Side-chain swaps in a minibinder against a thiol:disulfide oxidoreductase

The target is a thiol:disulfide oxidoreductase from Sphaerotilaceae, possibly a single domain of the protein.

Target sequence: MSSSSFLAPVRPLPRRACLRRAAAGLAGVALAGLARPVRAAEPEPLQRRWPRGQPTPALDLPLLDGGRWSLAPARGRPVLLNFWASWCEPCRAEMPSLELLAERHAAAGLEVLAVNFRETDAAIRRFLGVMPVSLPILRDADGGAAKAFGVRMFPTTVAIGRDGRVAWSAVGEADWTGALTRPWIAALLAG

Starting binder sequence: MSKEAKIFAYNTRLYLKKFGIKDAEEAYAFLKSGDKPGPEYFMDKLEDFFKSEEEIIEFFKEIL

Folding the sequences together gives this model.
């Protein structure tokens, strides 16, 4: 007995599209933006204060292009340490604005370092072949710098004031030329 | 969900999207395999937040 196959023809799709066209006032706009809403809208970065009384860690790391960079001699200049990895898409997304920020405030002494989390030279150079980065790249091969600065997610940008002390960290992707971050940078430069 | 959790969920979704992964059980298997750079980081964070594979898969069902 084949009652299901005999009594269950292929159902046509409901005419939901027709009902939506009955509200035709928005049809043109709806079609132009028919891509689903940006449900995964980029969350704002989270600024966190450095814990009171916690000393600023020392930092001395190899540069990808040779030599080393150390935090202690940078005292007097504001510093941004951007912790990233090549597999981190939000890290890639913020790099252009971070480069522009570095260029914009170079005369004020701002140093911006891209600190690579636990990747090989080959992996980093492969990434640079696809997306050139003008920032100096420090190698945190064992993840020790990320751990010392409390970096638990990528990207995280750690801001160190002219006094050589961490002022804050920013967790998550940011537009470093945008309105949200502008007062953070202004305060860092003034200190 | 905390702001930090929202950032992690967003970053995880972008990472999986890079590899075309939209199914929660596929996402779990992909991250456990370690075939691409990054899975160890995501699994370590997930295991910090969740106690079981079932909870992690439910998280993926929420974000994917």
């Amino acid at each position: 007995m084949s009652s299901s196959s005999f009594l269950a023809p292929v159902r046509p799709l409901p005419r939901r599209a027709c009902l939506r066209r009955a509200a035709a006032g928005l049809a043109g706009v709806a079609l132009a933006g028919l891509a689903r809403p940006v449900r995964a809208a980029e969350p704002e970065p989270l600024q966190r204060r450095w814990p009171r009384g916690q000393p600023t860690p020392a930092l001395d790391l190899p540069l990808l292009d040779g030599g080393r960079w150390s935090l202690a001699p940078a005292r007097g200049r504001p510093v941004l340490l951007n912790f990233w990895a090549s597999w981190c898409e939000p890290c890639r997304a913020e790099m252009p604005s971070l480069e522009l920020l570095a260029e914009r405030h170079a005369a004020a002494g701002l140093e911006v370092l891209a600190v690579n989390f636990r990747e090989t030279d080959a992996a980093i150079r492969r990434f640079l072949g696809v997306m050139p980065v003008s920032l100096p790249i420090l190698r945190d091969a064992d993840g020790g710098a990320a751990k010392a600065f409390g970096v638990r997610m990528f990207p995280t940008t750690v801001a160190i004031g002219r006094d050589g002390r961490v002022a804050w960290s920013a967790v998550g992707e940011a537009d470093w030329t945008g309105a949200l971050t502008r007062p953070w940078i202004a305060a860092l430069l003034a200190g | 969900m905390s702001k930090e959790a929202k950032i992690f969920a967003y970053n995880t979704r972008l990472y999986l999207k890079k590899f075309g992964i939209k199914d929660a059980e596929e996402a779990y298997a992909f991250l456990k395999s370690g075939d691409k750079p990054g899975p160890e980081y995501f699994m370590d964070k997930l295991e910090d937040f969740f106690k079981s594979e079932e909870e992690i898969i439910e998280f993926f069902k929420e974000i994917l």

All structures here are computed, and each effect reflects a model's assessment of the predicted interface, with nothing measured.

The first design makes the swaps F8H+L14E in the binder's first helix, and the predicted effect is negative. H8 rests against target M153 as F8 did, and E14 keeps the contacts of L14 with target E89 and P90. The partners are the same, but both side chains are more polar: histidine offers a methionine less hydrophobic surface, and glutamate brings a negative charge up to another glutamate. The binder also repositions, and its P37 loses contact with target W87. Either swap could be responsible, and the starting sequence remains the baseline against which designs are compared.

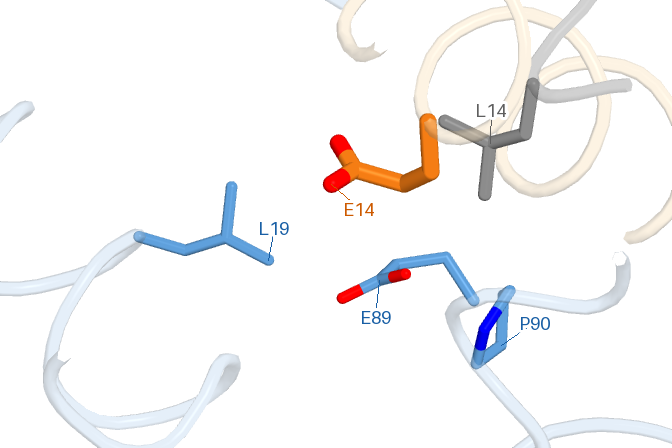
Binder swap L14E near target E89 and P90, with the old side chain in gray, the new one in orange and target residues in blue. Throughout, dashed lines are the polar contacts of just the one model drawn; a bond that most other predictions lack is treated as absent in the text.

A29E+K45R has a positive predicted effect. Position 29, in the second helix, makes no consistent contact with the target as either residue. In the third helix, K45 lay against target M153 with its charge near target R152, whereas R45 lies against R152 itself. Two arginines can stack their flat guanidinium groups despite their shared charge, which may make this arrangement acceptable. The binder settles differently, and its K3 gains contact with target E44, including a salt bridge, and a hydrogen bond to the backbone of target P45. The gain cannot be assigned to one swap, and both enter the baseline.

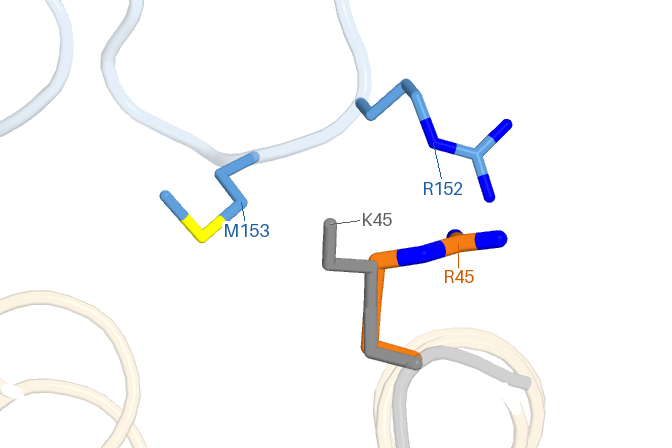
Binder swap K45R beside target R152 and M153, with the old binder laid onto the new pose.

With Y10H+K36Y, the predicted effect is negative. Y10, in the first helix, lies against target E42 and P43. H10 keeps both contacts and adds a hydrogen bond to E42, while loop position 36 stays off the target. An extra hydrogen bond thus does not guarantee a better design. The larger tyrosine ring may cover the proline better, or Y36 may disturb the binder's loop. Neither swap is kept.

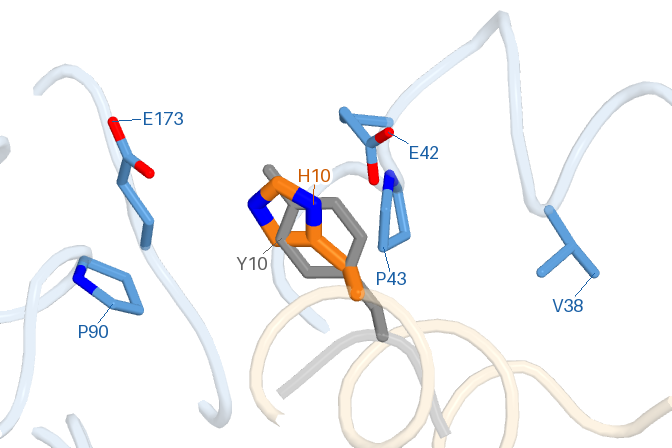
Binder swap Y10H, with target V38, E42, P43, P90 and E173.

E29A+P37K restores one alanine and replaces a loop proline, with a negative predicted effect. Binder P37 sat against target W87, a favorable pairing of a proline ring with an aromatic one. K37 gives this up and only grazes target R118, while position 29 remains out of contact. The binder moves, and the salt bridge from its K3 to target E44 disappears. Losing the proline's contact and rigidity is a plausible cause, although the reversal at 29 may contribute. The baseline keeps E29 and P37.

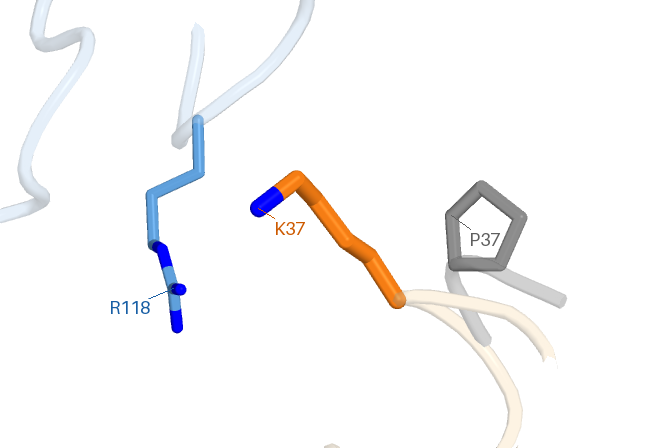
Binder swap P37K and target R118, with the old binder laid onto the new pose.

For F19H+D35S, the predicted effect is neutral. F19, in the first helix, only brushes target L7, and H19 makes no lasting contact. Loop position 35 is off the interface with either side chain. The binder's placement changes, but these residues have little interaction to lose, and the baseline stands.

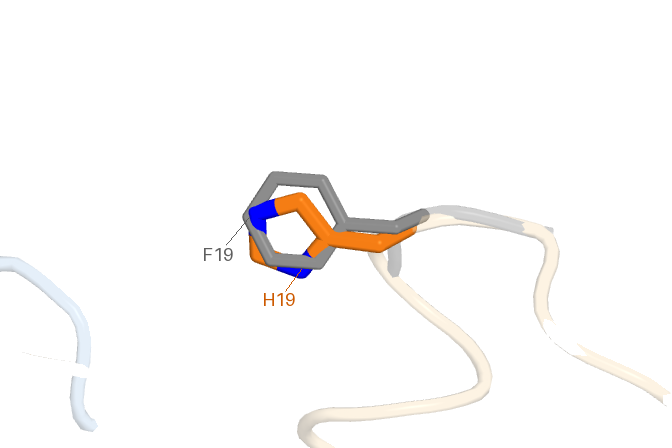
Binder swap F19H, with the old binder laid onto the new pose and no target residue near enough to draw.

The predicted effect of K18L+D35E is negative. K18, in the first helix, holds its positive charge near target R92, so removing that charge might seem helpful. Yet L18 makes only a glancing contact with target W87, and E35, like D35, does not engage the target. A branched hydrophobic residue may be poorly suited to a spot bordered by target E89 and R92, but the contacts do not settle which swap is at fault. Both are dropped.

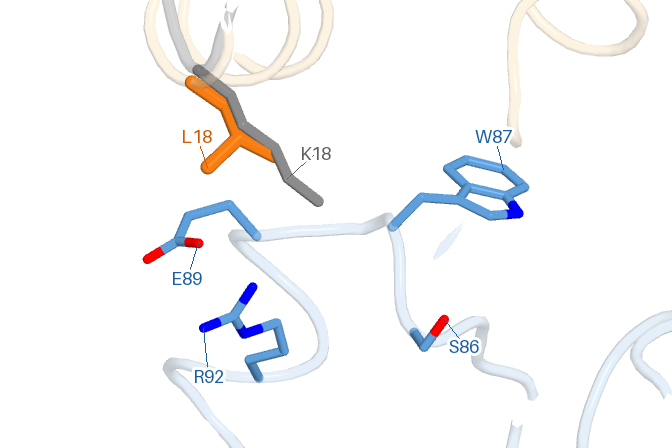
Binder swap K18L, with target S86, W87, E89 and R92.

K18R on its own is neutral in its predicted effect. The arginine keeps a positive charge near target R92, much as the lysine did. The binder shifts and its K3 loses the salt bridge to target E44, at no evident overall cost. The baseline retains K18.

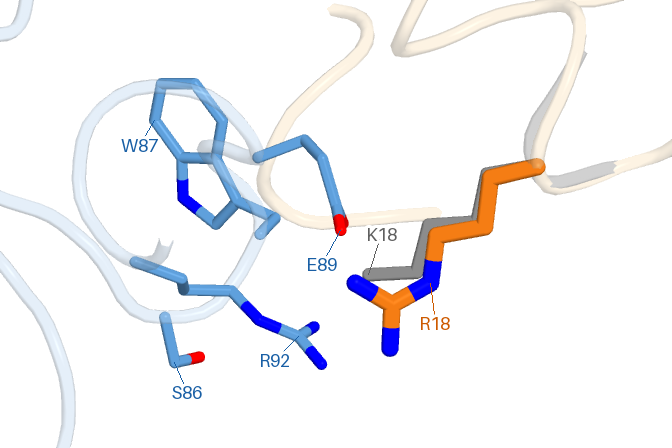
Binder swap K18R near target W87, E89 and R92, with the old binder laid onto the new pose.

Y41S+R45S shortens two side chains in the third helix, and the predicted effect is negative. In the baseline, binder Y41 lies against target W87, M153 and F154 and forms a hydrogen bond to the F154 backbone. S41 retains only the W87 contact, and S45 scarcely reaches target R152. As the binder moves, its K3 also loses the contact with target E44 and the hydrogen bond to target P45. Serine probably leaves unfilled the hydrophobic space that tyrosine occupied, though the cost may be shared between the swaps. The baseline is unchanged.

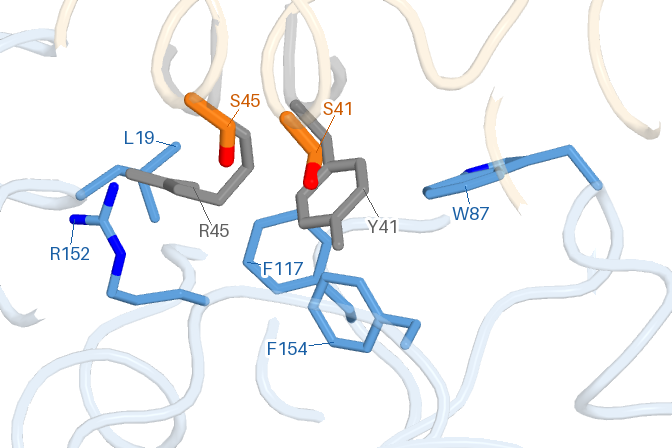
Binder swaps Y41S+R45S near target W87, R152 and F154, with the old binder laid onto the new pose.

The design F8L+E25K has a neutral predicted effect. L8 meets target M153 more lightly than F8 did, and position 25, in the second helix, stays clear of the target. Target P45 loses its hydrogen bond from binder K3 and its contact with binder I7. Leucine, unlike the earlier histidine, preserves the hydrophobic character of position 8, which may be why it is tolerated. The swaps are not adopted.

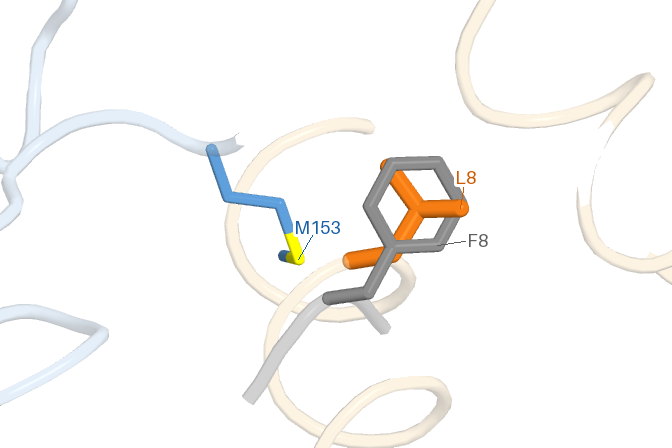
Binder swap F8L beside target M153.

Made alone, E25K again gives a neutral predicted effect. The binder's placement changes, but neither glutamate nor lysine engages the target from this position. This suggests that E25K was not masking a substantial effect of F8L in the previous design. E25 stays in the baseline.

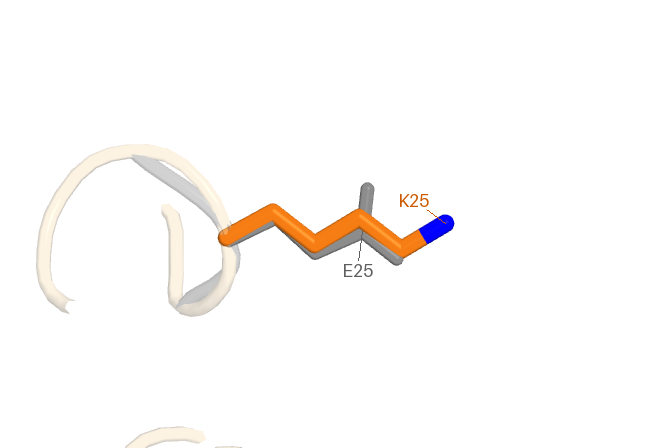
Binder swap E25K, with the old binder laid onto the new pose and no target residue within drawing range.

For A5L, in the first helix, the predicted effect is positive. Neither alanine nor leucine makes a persistent contact with the target, and binder K3 loses its salt bridge to target E44, so the contacts do not explain the gain. The larger side chain might steady the helix that carries binder E4, I7 and F8, but that is conjecture. L5 joins the baseline.

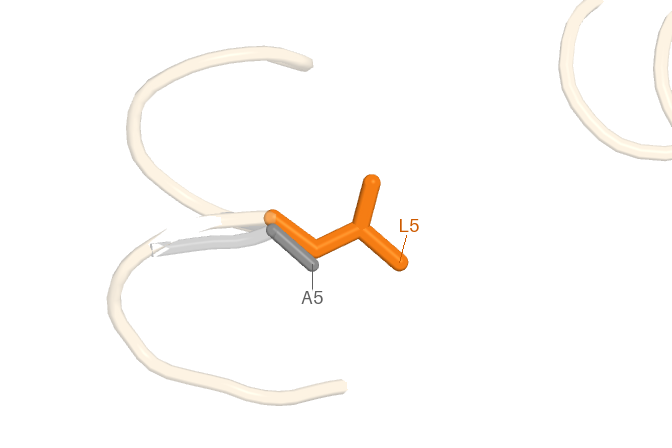
Binder swap A5L, with no target residue close enough to draw.

Reversing a charge in the fourth helix with K61E gives a neutral predicted effect. Both side chains are out of contact with the target, and, as at position 25, the sign of the charge seems to matter little. The baseline keeps K61.

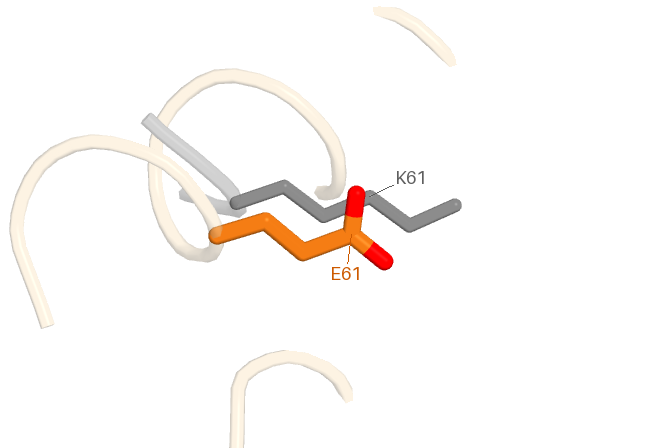
Binder swap K61E, with no target residue near enough to be shown.

K18R+P39S yields a positive predicted effect. In the current baseline, binder K18 forms a salt bridge with target E89 while lying near target R92. R18 loses that bridge and remains near R92, and position 39, in the third helix, engages the target as neither proline nor serine. Nothing in these contacts accounts for the improvement. The earlier neutral result for K18R hints that serine matters, perhaps by relaxing the local backbone, but that comparison preceded A5L and P39S is not tested alone. Both swaps are carried forward.

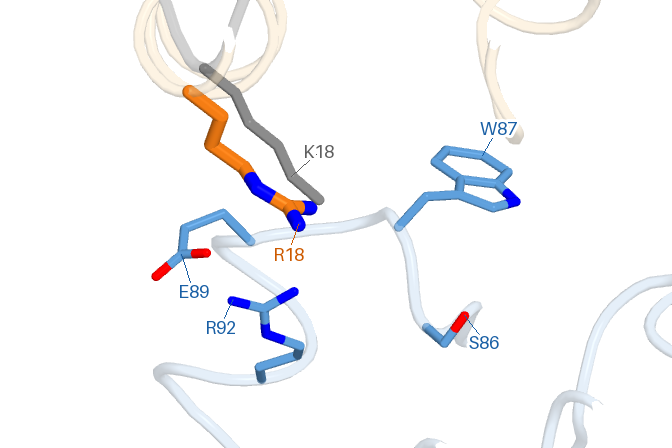
Binder swap K18R, with target S86, W87, E89 and R92.

The predicted effect is neutral for R13Y+R45L. In the first helix, Y13 lies against target R39 just as R13 did. L45 exchanges the arginine's contact with target R152 for one with target M153, removing a pairing of positive charges and supplying a hydrophobic partner for the methionine. The binder adjusts, however, and its L14 loses contact with target P90. Gains and losses may cancel, and the baseline retains both arginines.

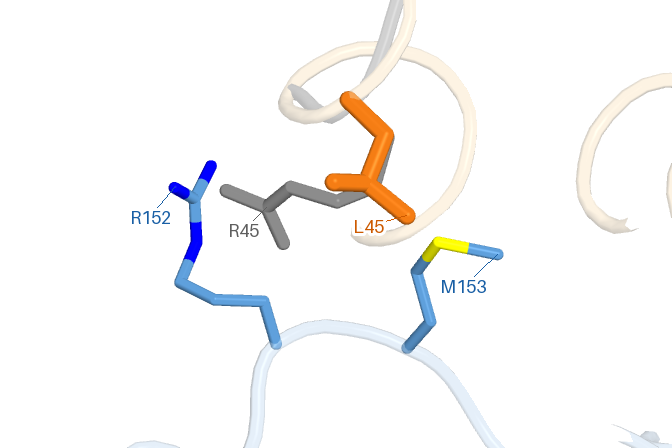
Binder swap R45L beside target R152 and M153, with the old binder laid onto the new pose.

R18M+L64M also has a neutral predicted effect. M18 removes the charge near target R92 and lightly touches that residue along with target W87 and E89. At the binder's C-terminus, M64 loses the faint contact of L64 with target R39. Position 18 therefore seems not to need a charge. If leucine was the problem there earlier, its branched shape is a possible reason, although the accompanying swaps and baselines differ. Neither methionine is kept.

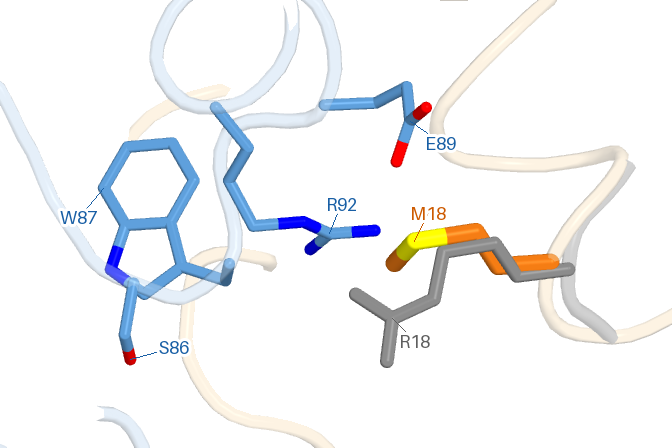
Binder swap R18M, with target S86, W87, E89 and R92.

With K3E+E53K, the predicted effect is neutral. By this stage K3, in the first helix, only skims target E44, P45 and L46, and E3 keeps just a light contact with L46. Position 53, in the fourth helix, is off the interface before and after. Tolerance of a charge reversal at position 3 fits the earlier signs that its salt bridge to E44 is dispensable. The baseline stays as it is.

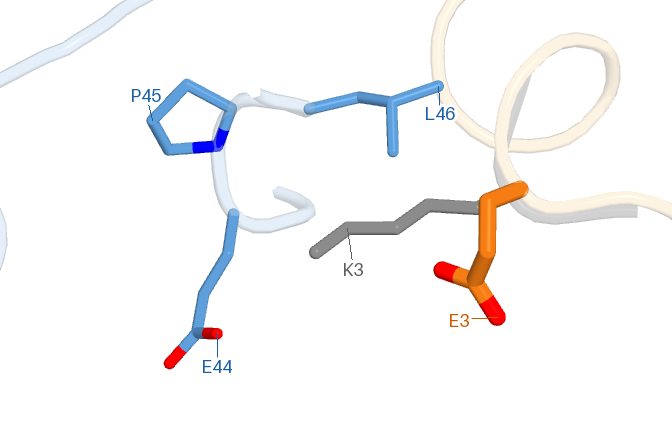
Binder swap K3E, with target E44, P45 and L46.

The best design overall carries A5L+K18R+A29E+P39S+K45R. Its modelled interface is confident, and the predicted effect relative to the starting binder is large and positive.

Final binder sequence: MSKELKIFAYNTRLYLKRFGIKDAEEAYEFLKSGDKPGSEYFMDRLEDFFKSEEEIIEFFKEIL

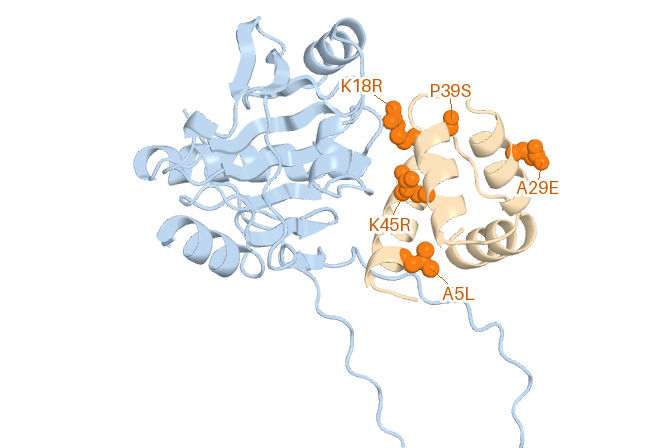
The final complex, with the target in pale blue, the binder in pale orange and side chains that differ from the start as orange spheres.

The predictions favor a binder that covers the target's hydrophobic surface at W87, M153 and F154, chiefly from its first and third helices and the loop before the third. They favor tyrosine at binder position 41, which spans these residues and hydrogen bonds to the F154 backbone, and proline at 37 against W87. Hydrophobic side chains appear to suit position 8, against target M153, and position 14, against target E89 and P90, while tyrosine suits position 10, over target E42 and P43. These preferences are inferred from paired swaps.

Other binder contacts in the final model were never varied, so their importance is untested. I7 lies against target P43, P45, M153, V171 and G172, F42 meets target W87, and N11 hydrogen bonds to the target F154 backbone. At the edges, binder E4 and D48 form salt bridges with target R48 and R152, respectively.

The favored design has arginine at binder positions 18 and 45, although methionine and leucine, respectively, appear tolerated, and removing these charges near the target's arginines brings no predicted gain. It also has L5, E29 and S39, none of which contacts the target consistently, and only L5 has a benefit shown in isolation. Charge at positions 3, 25, 53 and 61 seems to matter little. The predictions argue against trading the central aromatic, aliphatic and proline contacts for polar or charged side chains, even when the replacement adds a hydrogen bond.